The starting design is a nanobody set against a CBS domain-containing protein from Piscirickettsiaceae, which it touches with all three CDR loops. None of the binders described here has been made or tested; their structures and binding effects are computed predictions.

Target sequence: MFIVYSPEGRNRIGQPDPARQPLRVDRTKPSSEVEESPDFPMPQASTSHASGGAQAAAHYASVQEEHARRVVVKIGEIMSSPVVTATPDMPLVEAWQRMQDRKINHLPVINEVTRGVIGLVSSHLILMHAIVDENNQLLLENSVSTVADVMETSVLTTRAETDIRRAAQAMSVYEIGCLPIMDDQEHLTGMVTLSDIVKRLGEEPPLEIYA

Starting nanobody: QVQLVESGGGLVQAGGSLRLSCAASGRTSSIYAMGWFRQAPGKEREIVGAILWKYGTTYYADSVRGRVTISRDYAQNTVYLQMNSLKPEDTAVYYCAAGLSGPGRGRRRLENYDYWGQGTQVTVSS

Computed backbone of the complex, before any changes:
Amino acid sequence: MFIVYSPEGRNRIGQPDPARQPLRVDRTKPSSEVEESPDFPMPQASTSHASGGAQAAAHYASVQEEHARRVVVKIGEIMSSPVVTATPDMPLVEAWQRMQDRKINHLPVINEVTRGVIGLVSSHLILMHAIVDENNQLLLENSVSTVADVMETSVLTTRAETDIRRAAQAMSVYEIGCLPIMDDQEHLTGMVTLSDIVKRLGEEPPLEIYA
Amino acid sequence: QVQLVESGGGLVQAGGSLRLSCAASGRTSSIYAMGWFRQAPGKEREIVGAILWKYGTTYYADSVRGRVTISRDYAQNTVYLQMNSLKPEDTAVYYCAAGLSGPGRGRRRLENYDYWGQGTQVTVSS
Repeated sequence: MFIVYSPEGRNRIGQPDPARQPLRVDRTKPSSEVEESPDFPMPQASTSHASGGAQAAAHYASVQEEHARRVVVKIGEIMSSPVVTATPDMPLVEAWQRMQDRKINHLPVINEVTRGVIGLVSSHLILMHAIVDENNQLLLENSVSTVADVMETSVLTTRAETDIRRAAQAMSVYEIGCLPIMDDQEHLTGMVTLSDIVKRLGEEPPLEIYA
Repeated sequence: QVQLVESGGGLVQAGGSLRLSCAASGRTSSIYAMGWFRQAPGKEREIVGAILWKYGTTYYADSVRGRVTISRDYAQNTVYLQMNSLKPEDTAVYYCAAGLSGPGRGRRRLENYDYWGQGTQVTVSS
């Protein structure tokens, strides 16, 4: 599940926008136009007639084994927690320093009163309004001083139970590099970046999933 | 520096439909939202609706909710306003507007939009 937070409130996004989907195939690679082969084998056909409970038990176990072989990595398994955050009143120099000290490029921006996510600030956004001088110090434009001055105010978020592939798809479709992770109470519980996802996908699947 | 060009205005009979379009060009990467506004003779300019550019989520004013649809072609930097069940009260100049990213920027208010099109006349005859 994906939710966009903005000054007007929040909006749920269940699927990538259909208008953007025509630039993509109608379905993911696991499905194809020949529907009979893209899915896992149809156990019902293979068990069309069995002469005992052993056959039914074997069929049921086979279906469960196929689902167990599907590698599902949830965002909650790879997300960073606790999350380093900013506030709208935080000086940009302080936000920049936190990013450098923690070696991170994104800070969710929290409303101090509601504790809700109201924005996202990144090193890229800061550098659109600043120069790093010859002493590696951040020099801001005169009109810019706080996180609120540069932050993005529409923020796509997701849940810890979101599948890693769906998170990667959303990042690709919407051209974003990170996702704040929210719980059912709209509390920030984690953060995931595109590099976190790429790093996990480069790992071999756990062998216990196949055993 | 964003340029907005509206098209699709004209004369339509009551109960009819009309589709407006607005093409954005220039430095469009900073666009936070696109909005449609209208101004009837002797009245203040008012919002019709808006769309968050990146995510495609929409907002509609209560006066038009259920009769209009805002959509976008992200690749062509174009926003559309589909208006159905048109009434003589919908007669106005319709404006496309673009708001850039910034602190606390919402979609509802005129002052949050930095670039404006020239407007296109919509006339609904009874």

Numbering runs sequentially along each chain, without an antibody scheme. In the nanobody's CDR2, Tyr55 lies against target Val4, Ser154, Leu156 and Tyr174, while Lys54 meets target Ile176 and Thr57 meets target Asn11. Tyr32 of CDR1 rests on target Ser154. In CDR3, Pro103 touches target Ala148 and Asp149, and Arg107 forms a salt bridge and a backbone hydrogen bond with target Glu8. Each mutant is made from the current lead, initially this design, and compared with it.

## Mutant 1

Is the R107V/R108G variant a weaker or stronger partner for the target?

Prediction: Much weaker, it appears. Valine cannot reproduce Arg107's salt bridge to target Glu8, and glycine removes the neighbouring positive charge. No reliable binding pose emerges, so new contacts are unknown.

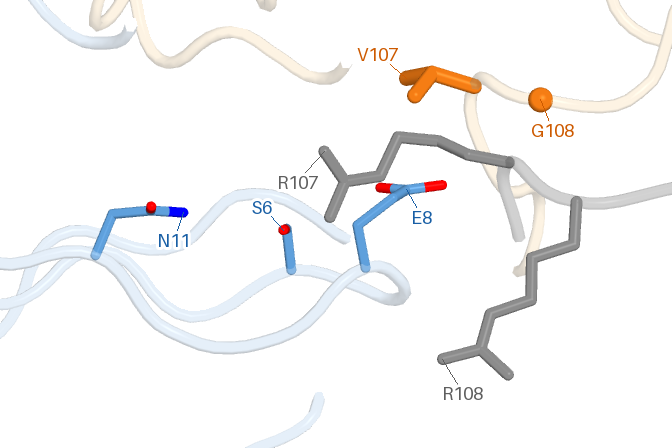
R107V/R108G near target Ser6, Glu8 and Asn11, with old side chains gray, new ones orange and target residues blue. In every panel, a dashed line is a polar contact in that particular model; the discussion ignores those that don't recur across predictions.

## Mutant 2

Does Y32H/Y55M rate as positive, negative or null for affinity?

Prediction: Strongly negative, most likely. Both tyrosines beside target Ser154 go, and the nanobody's placement becomes uncertain. Flexible methionine may be a poor substitute for Tyr55's broad ring.

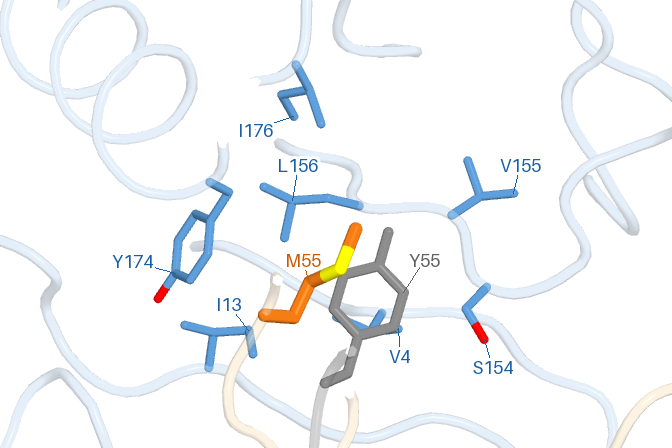
Y55M beside target Val4, Ser154, Leu156 and Tyr174.

## Mutant 3

What is K54E/T57N likely to do to binding?

Prediction: Likely diminish it greatly. The charge beside target Ile176 reverses, and a more polar amide replaces the threonine on target Asn11. Repulsion from nearby target Glu152 and Glu175 is plausible, though no dependable structure shows it.

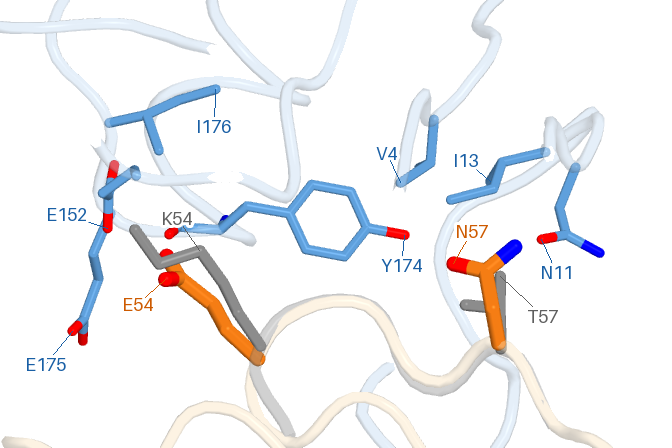
K54E/T57N overlaid on the earlier pose, near target Asn11, Glu152, Glu175 and Ile176.

## Mutant 4

Does Y55L/G106T favour or disfavour binding?

Prediction: It is expected to disfavour binding heavily. Leucine stays hydrophobic but lacks Tyr55's flat face, while threonine may restrict CDR3 where Gly106 grazes target Pro7 and Glu8. The mutant finds no convincing fit.

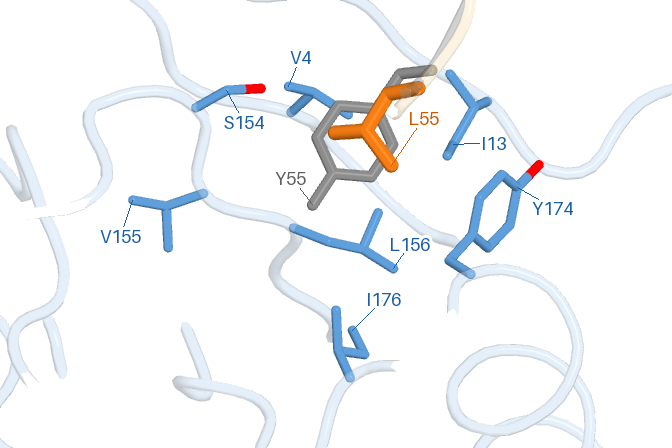
Y55L among target Val4, Leu156 and Tyr174.

## Mutant 5

Does Y32N/Y55L do anything to binding at all?

Prediction: Yes, it is predicted to weaken it sharply. Leu55 now has a different companion swap, and again the complex is poorly defined. Losing both rings around target Ser154 probably leaves too little contact surface.

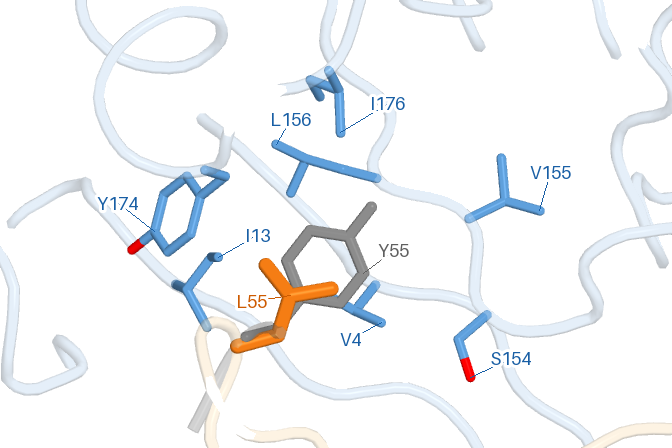
Y55L with target Ser154, Leu156 and Tyr174.

## Mutant 6

Does R105Y/G106V make a weaker or stronger partner?

Prediction: Far weaker, it appears, with no trustworthy pose. The original residues only brush the target around Pro7, so lost contacts explain little. Branched valine may prevent a loop shape that glycine allows.

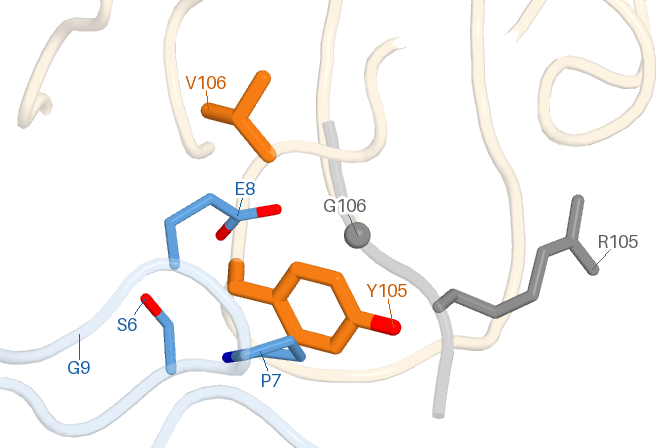
R105Y/G106V overlaid on the earlier pose, by target Pro7 and Glu8.

## Mutant 7

Is P103D/G104D positive, negative or null for affinity?

Prediction: Negative, most likely. Pro103 sits against target Ala148 and Asp149, whereas Gly104 has no consistent partner. Adding aspartates near an acidic residue may cause repulsion, but their placement is unresolved.

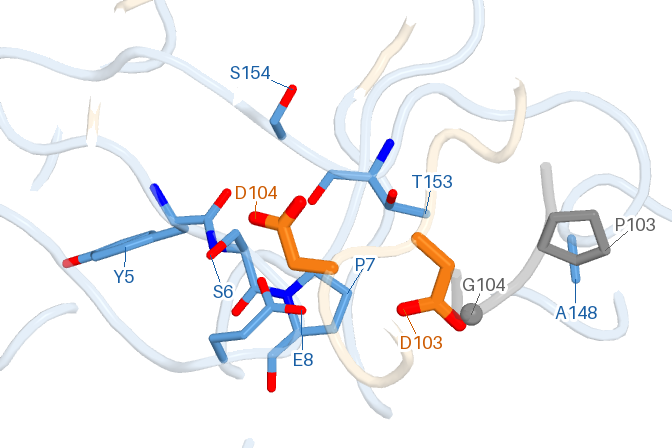
P103D/G104D overlaid on the earlier pose, near target Pro7, Ala148 and Thr153.

## Mutant 8

What is Y55T/R107H likely to do to binding?

Prediction: Likely reduce it severely. Threonine seems too short to span Tyr55's patch, and mostly uncharged histidine is unlikely to keep the salt bridge to target Glu8. No clear binding arrangement remains.

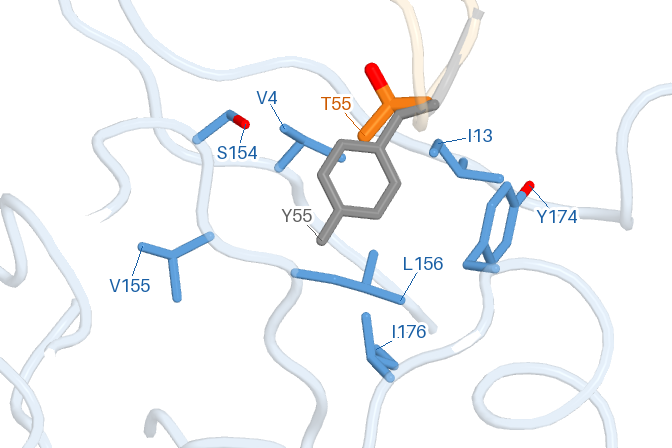
Y55T overlaid on the earlier pose, facing target Val4, Leu156 and Tyr174.

## Mutant 9

Is binding favoured or disfavoured by L52G/R107P?

Prediction: Strongly disfavoured, as modelled, leaving the pose in doubt. Leu52 only skims the target, though it may support CDR2. Proline has neither a charge nor a backbone NH, so it could disrupt both polar links to target Glu8.

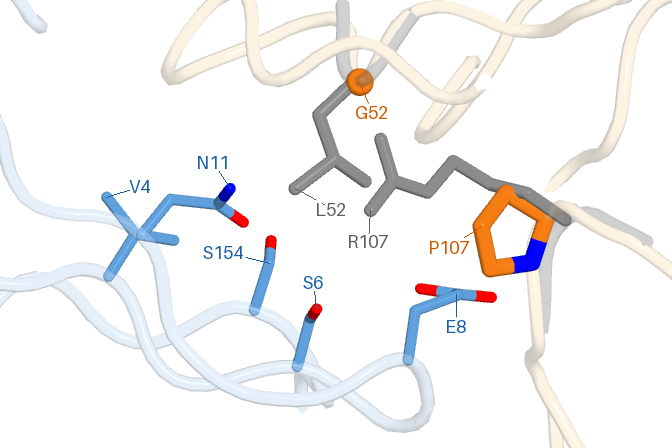
L52G/R107P overlaid on the earlier pose, near target Val4, Glu8 and Ser154.

## Mutant 10

Does Y55H/G104E affect binding at all?

Prediction: Yes, computed binding is much weaker. Histidine keeps a ring at position 55, but a smaller, more polar one that may suit target Val4 and Leu156 poorly. Without a credible pose, the new glutamate's role is unclear.

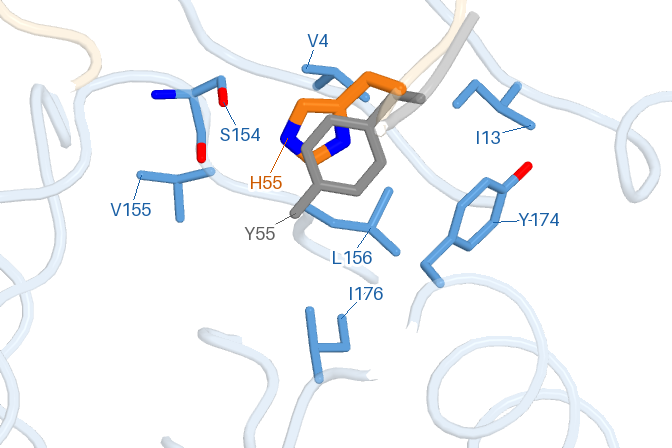
Y55H overlaid on the earlier pose, beside target Val4, Leu156 and Tyr174.

## Mutant 11

Is the Y32K/R107P variant a weaker or stronger partner?

Prediction: Much weaker, it appears. Lysine replaces the ring on target Ser154, and proline again alters the backbone beside target Glu8. Either might explain why the nanobody cannot be placed reliably.

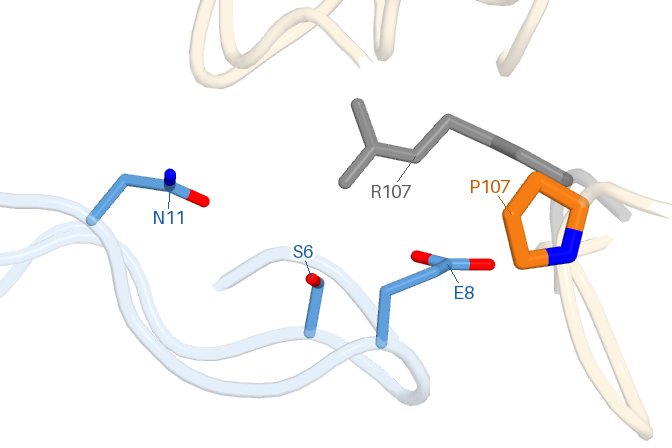
R107P overlaid on the earlier pose, near target Ser6, Glu8 and Asn11.

## Mutant 12

Would you rate Y32F/Y55G positive, negative or null for affinity?

Prediction: Very negative, most likely, with no settled fit. Position 32 loses only a hydroxyl, while position 55 loses its whole side chain. The emptied hydrophobic patch is the likelier cause, although the swaps are not separated.

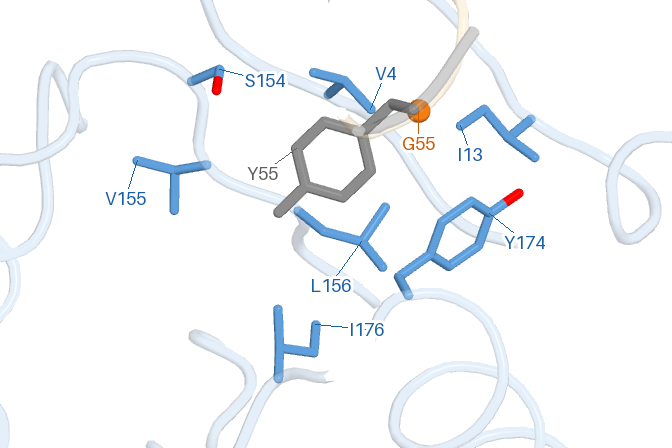
Y55G overlaid on the earlier pose, by target Val4, Leu156 and Tyr174.

## Mutant 13

What is K54R/R107M likely to do to binding?

Prediction: Likely enhance it. The nanobody shifts, and Arg54 keeps the contact with target Ile176 while adding a salt bridge to target Glu152. It also leans on target Tyr174 and hydrogen-bonds to the backbone of that residue and Glu175. Arginine's broad guanidinium group can engage more partners than lysine's amine.

Met107 gives up the salt bridge to target Glu8 but retains the packing and backbone hydrogen bond. Either swap may contribute, and both carry forward in the current lead.

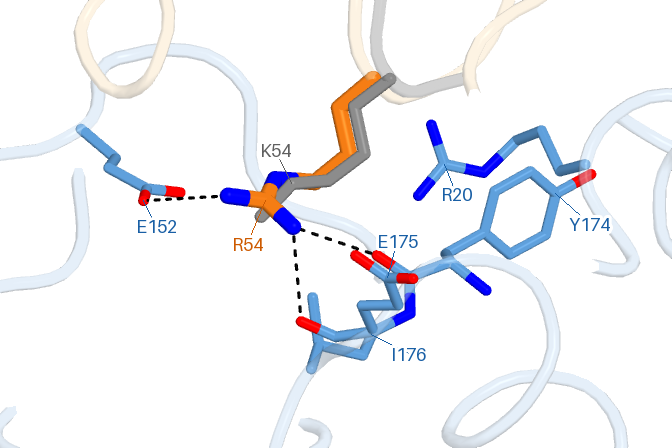
K54R with target Glu152, Tyr174, Glu175 and Ile176.

## Mutant 14

Does T57V/R105N favour or disfavour binding?

Prediction: It is expected to favour binding. Val57, shaped like threonine but without the hydroxyl, stays against target Asn11. Asn105 hydrogen-bonds to target Thr153, which arginine hardly touches. Together these changes apparently outweigh the loss of Arg54's salt bridge, and this mutant becomes the current lead.

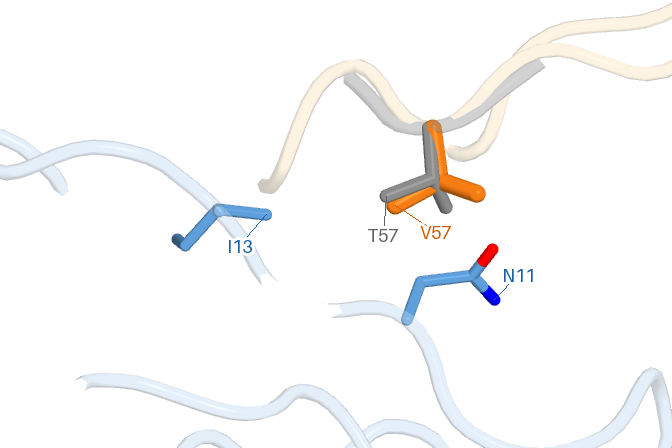
T57V beside target Asn11 and Ile13.

## Mutant 15

Does P103L/N105R do anything to binding?

Prediction: Yes, it is predicted to strengthen it. Position 103 trades target Asp149 for Met151, a natural hydrophobic partner for leucine. The restored Arg105 loses the hydrogen bond to target Thr153.

As the pose shifts, Tyr32 reaches target Pro7 and Arg54 regains its bridge to target Glu152, while Arg108 stops packing against target Glu8. The benefit may therefore be spread across the interface. This mutant takes over as the current lead.

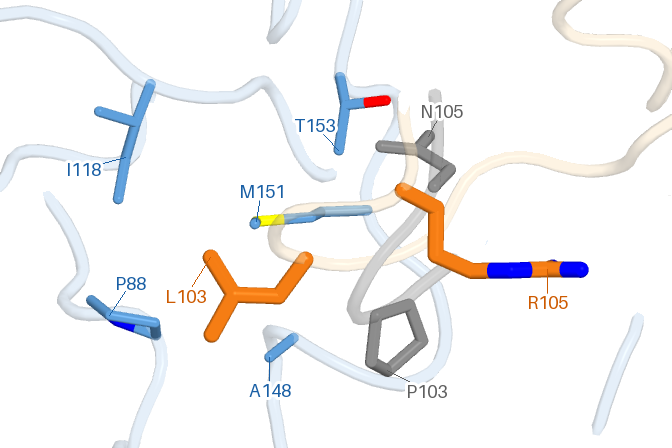
P103L/N105R near target Ala148, Met151 and Thr153, with the old binder overlaid on the new pose.

## Mutant 16

Is the L103P/M107R variant a weaker or stronger partner?

Prediction: Far weaker, it appears. Pro103 touches target Ala148 instead of Met151. Yet Arg107 recovers its salt bridge to target Glu8 and adds a hydrogen bond to target Ser6, so the contacts do not readily explain so large a drop. The current lead stays.

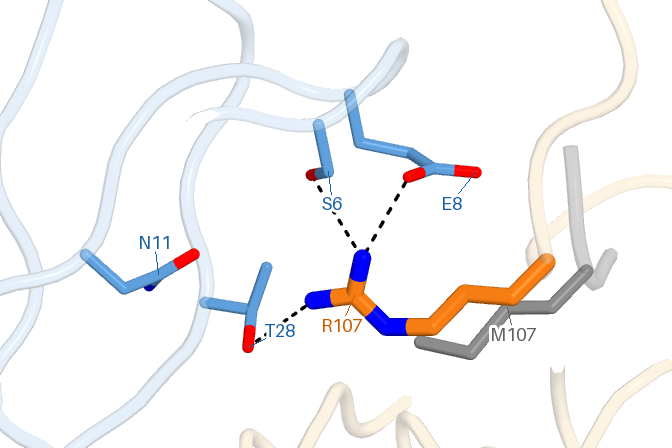
M107R near target Ser6, Glu8 and Asn11.

## Mutant 17

Is V57L/L103P positive, negative or null for affinity?

Prediction: Null, most likely. The longer Leu57 reaches target Glu8 as well as Asn11, and Pro103 touches both Ala148 and Met151 on the target. Proline's acceptability here points to Arg107 as the previous mutant's problem, unless Leu57 is masking a cost. Neither swap is kept.

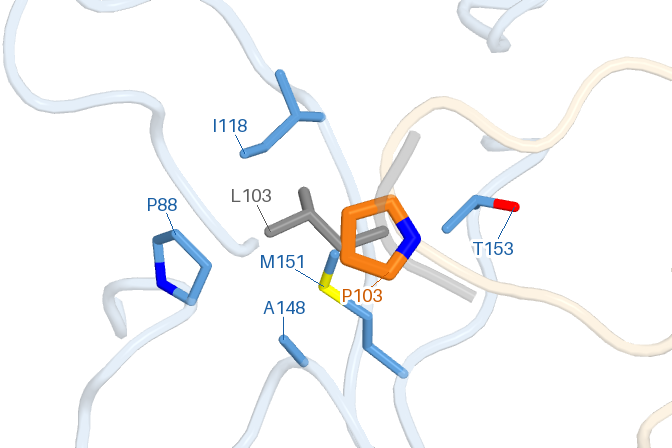
L103P beside target Ala148 and Met151.

## Mutant 18

Does Y55V/G106S favour or disfavour binding?

Prediction: It strongly disfavours modelled binding. Valine probably cannot cover the target surface from Val4 to Tyr174 as Tyr55 does, and serine may limit the flexibility Gly106 gives CDR3. The pose becomes unreliable, and the current lead is unchanged.

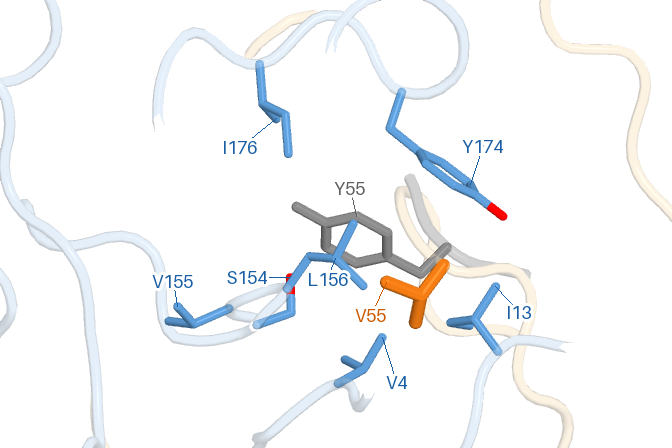
Y55V overlaid on the earlier pose, among target Val4, Leu156 and Tyr174.

## What the target wants

The best design overall is mutant 15, which differs from the start by K54R/T57V/P103L/R107M and is predicted to bind far better.

Final nanobody: QVQLVESGGGLVQAGGSLRLSCAASGRTSSIYAMGWFRQAPGKEREIVGAILWRYGVTYYADSVRGRVTISRDYAQNTVYLQMNSLKPEDTAVYYCAAGLSGLGRGMRRLENYDYWGQGTQVTVSS

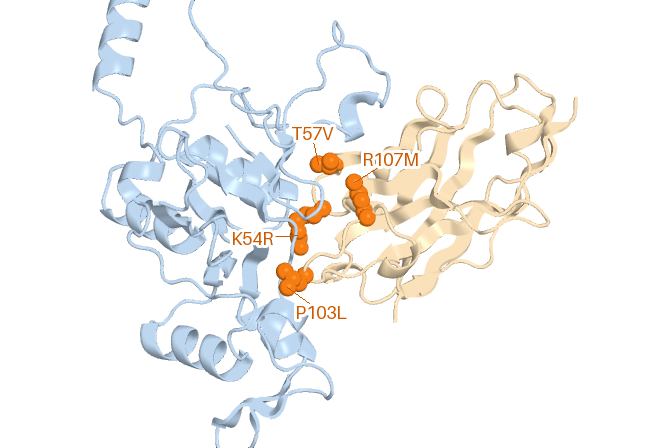
The final complex, with the target pale blue, the binder pale orange and side chains that differ from the start as orange spheres.

In CDR2, the predictions favour tyrosine at 55, covering target Val4, Ser154, Leu156 and Tyr174. Beside it they favour arginine at 54, engaging target Glu152 and the backbone of Tyr174 and Glu175, and an aliphatic residue at 57 against target Asn11.

In CDR3, they favour a nonpolar side chain at 103 on target Met151, and methionine at 107 with its backbone hydrogen bond to target Glu8. In the final model, that glutamate also receives a salt bridge from binder Arg108 and a hydrogen bond from binder Tyr32, whose ring lies against target Ser6, Pro7 and Ser154. Framework Tyr74 adds contact with target Glu175.

The predictions argue against replacing binder Tyr55, Tyr32 or Gly106, placing acidic residues at 54, 103 or 104, or putting proline at 107. All swaps come in pairs, so these preferences are inferences, and the case for keeping Tyr55 is the most consistent.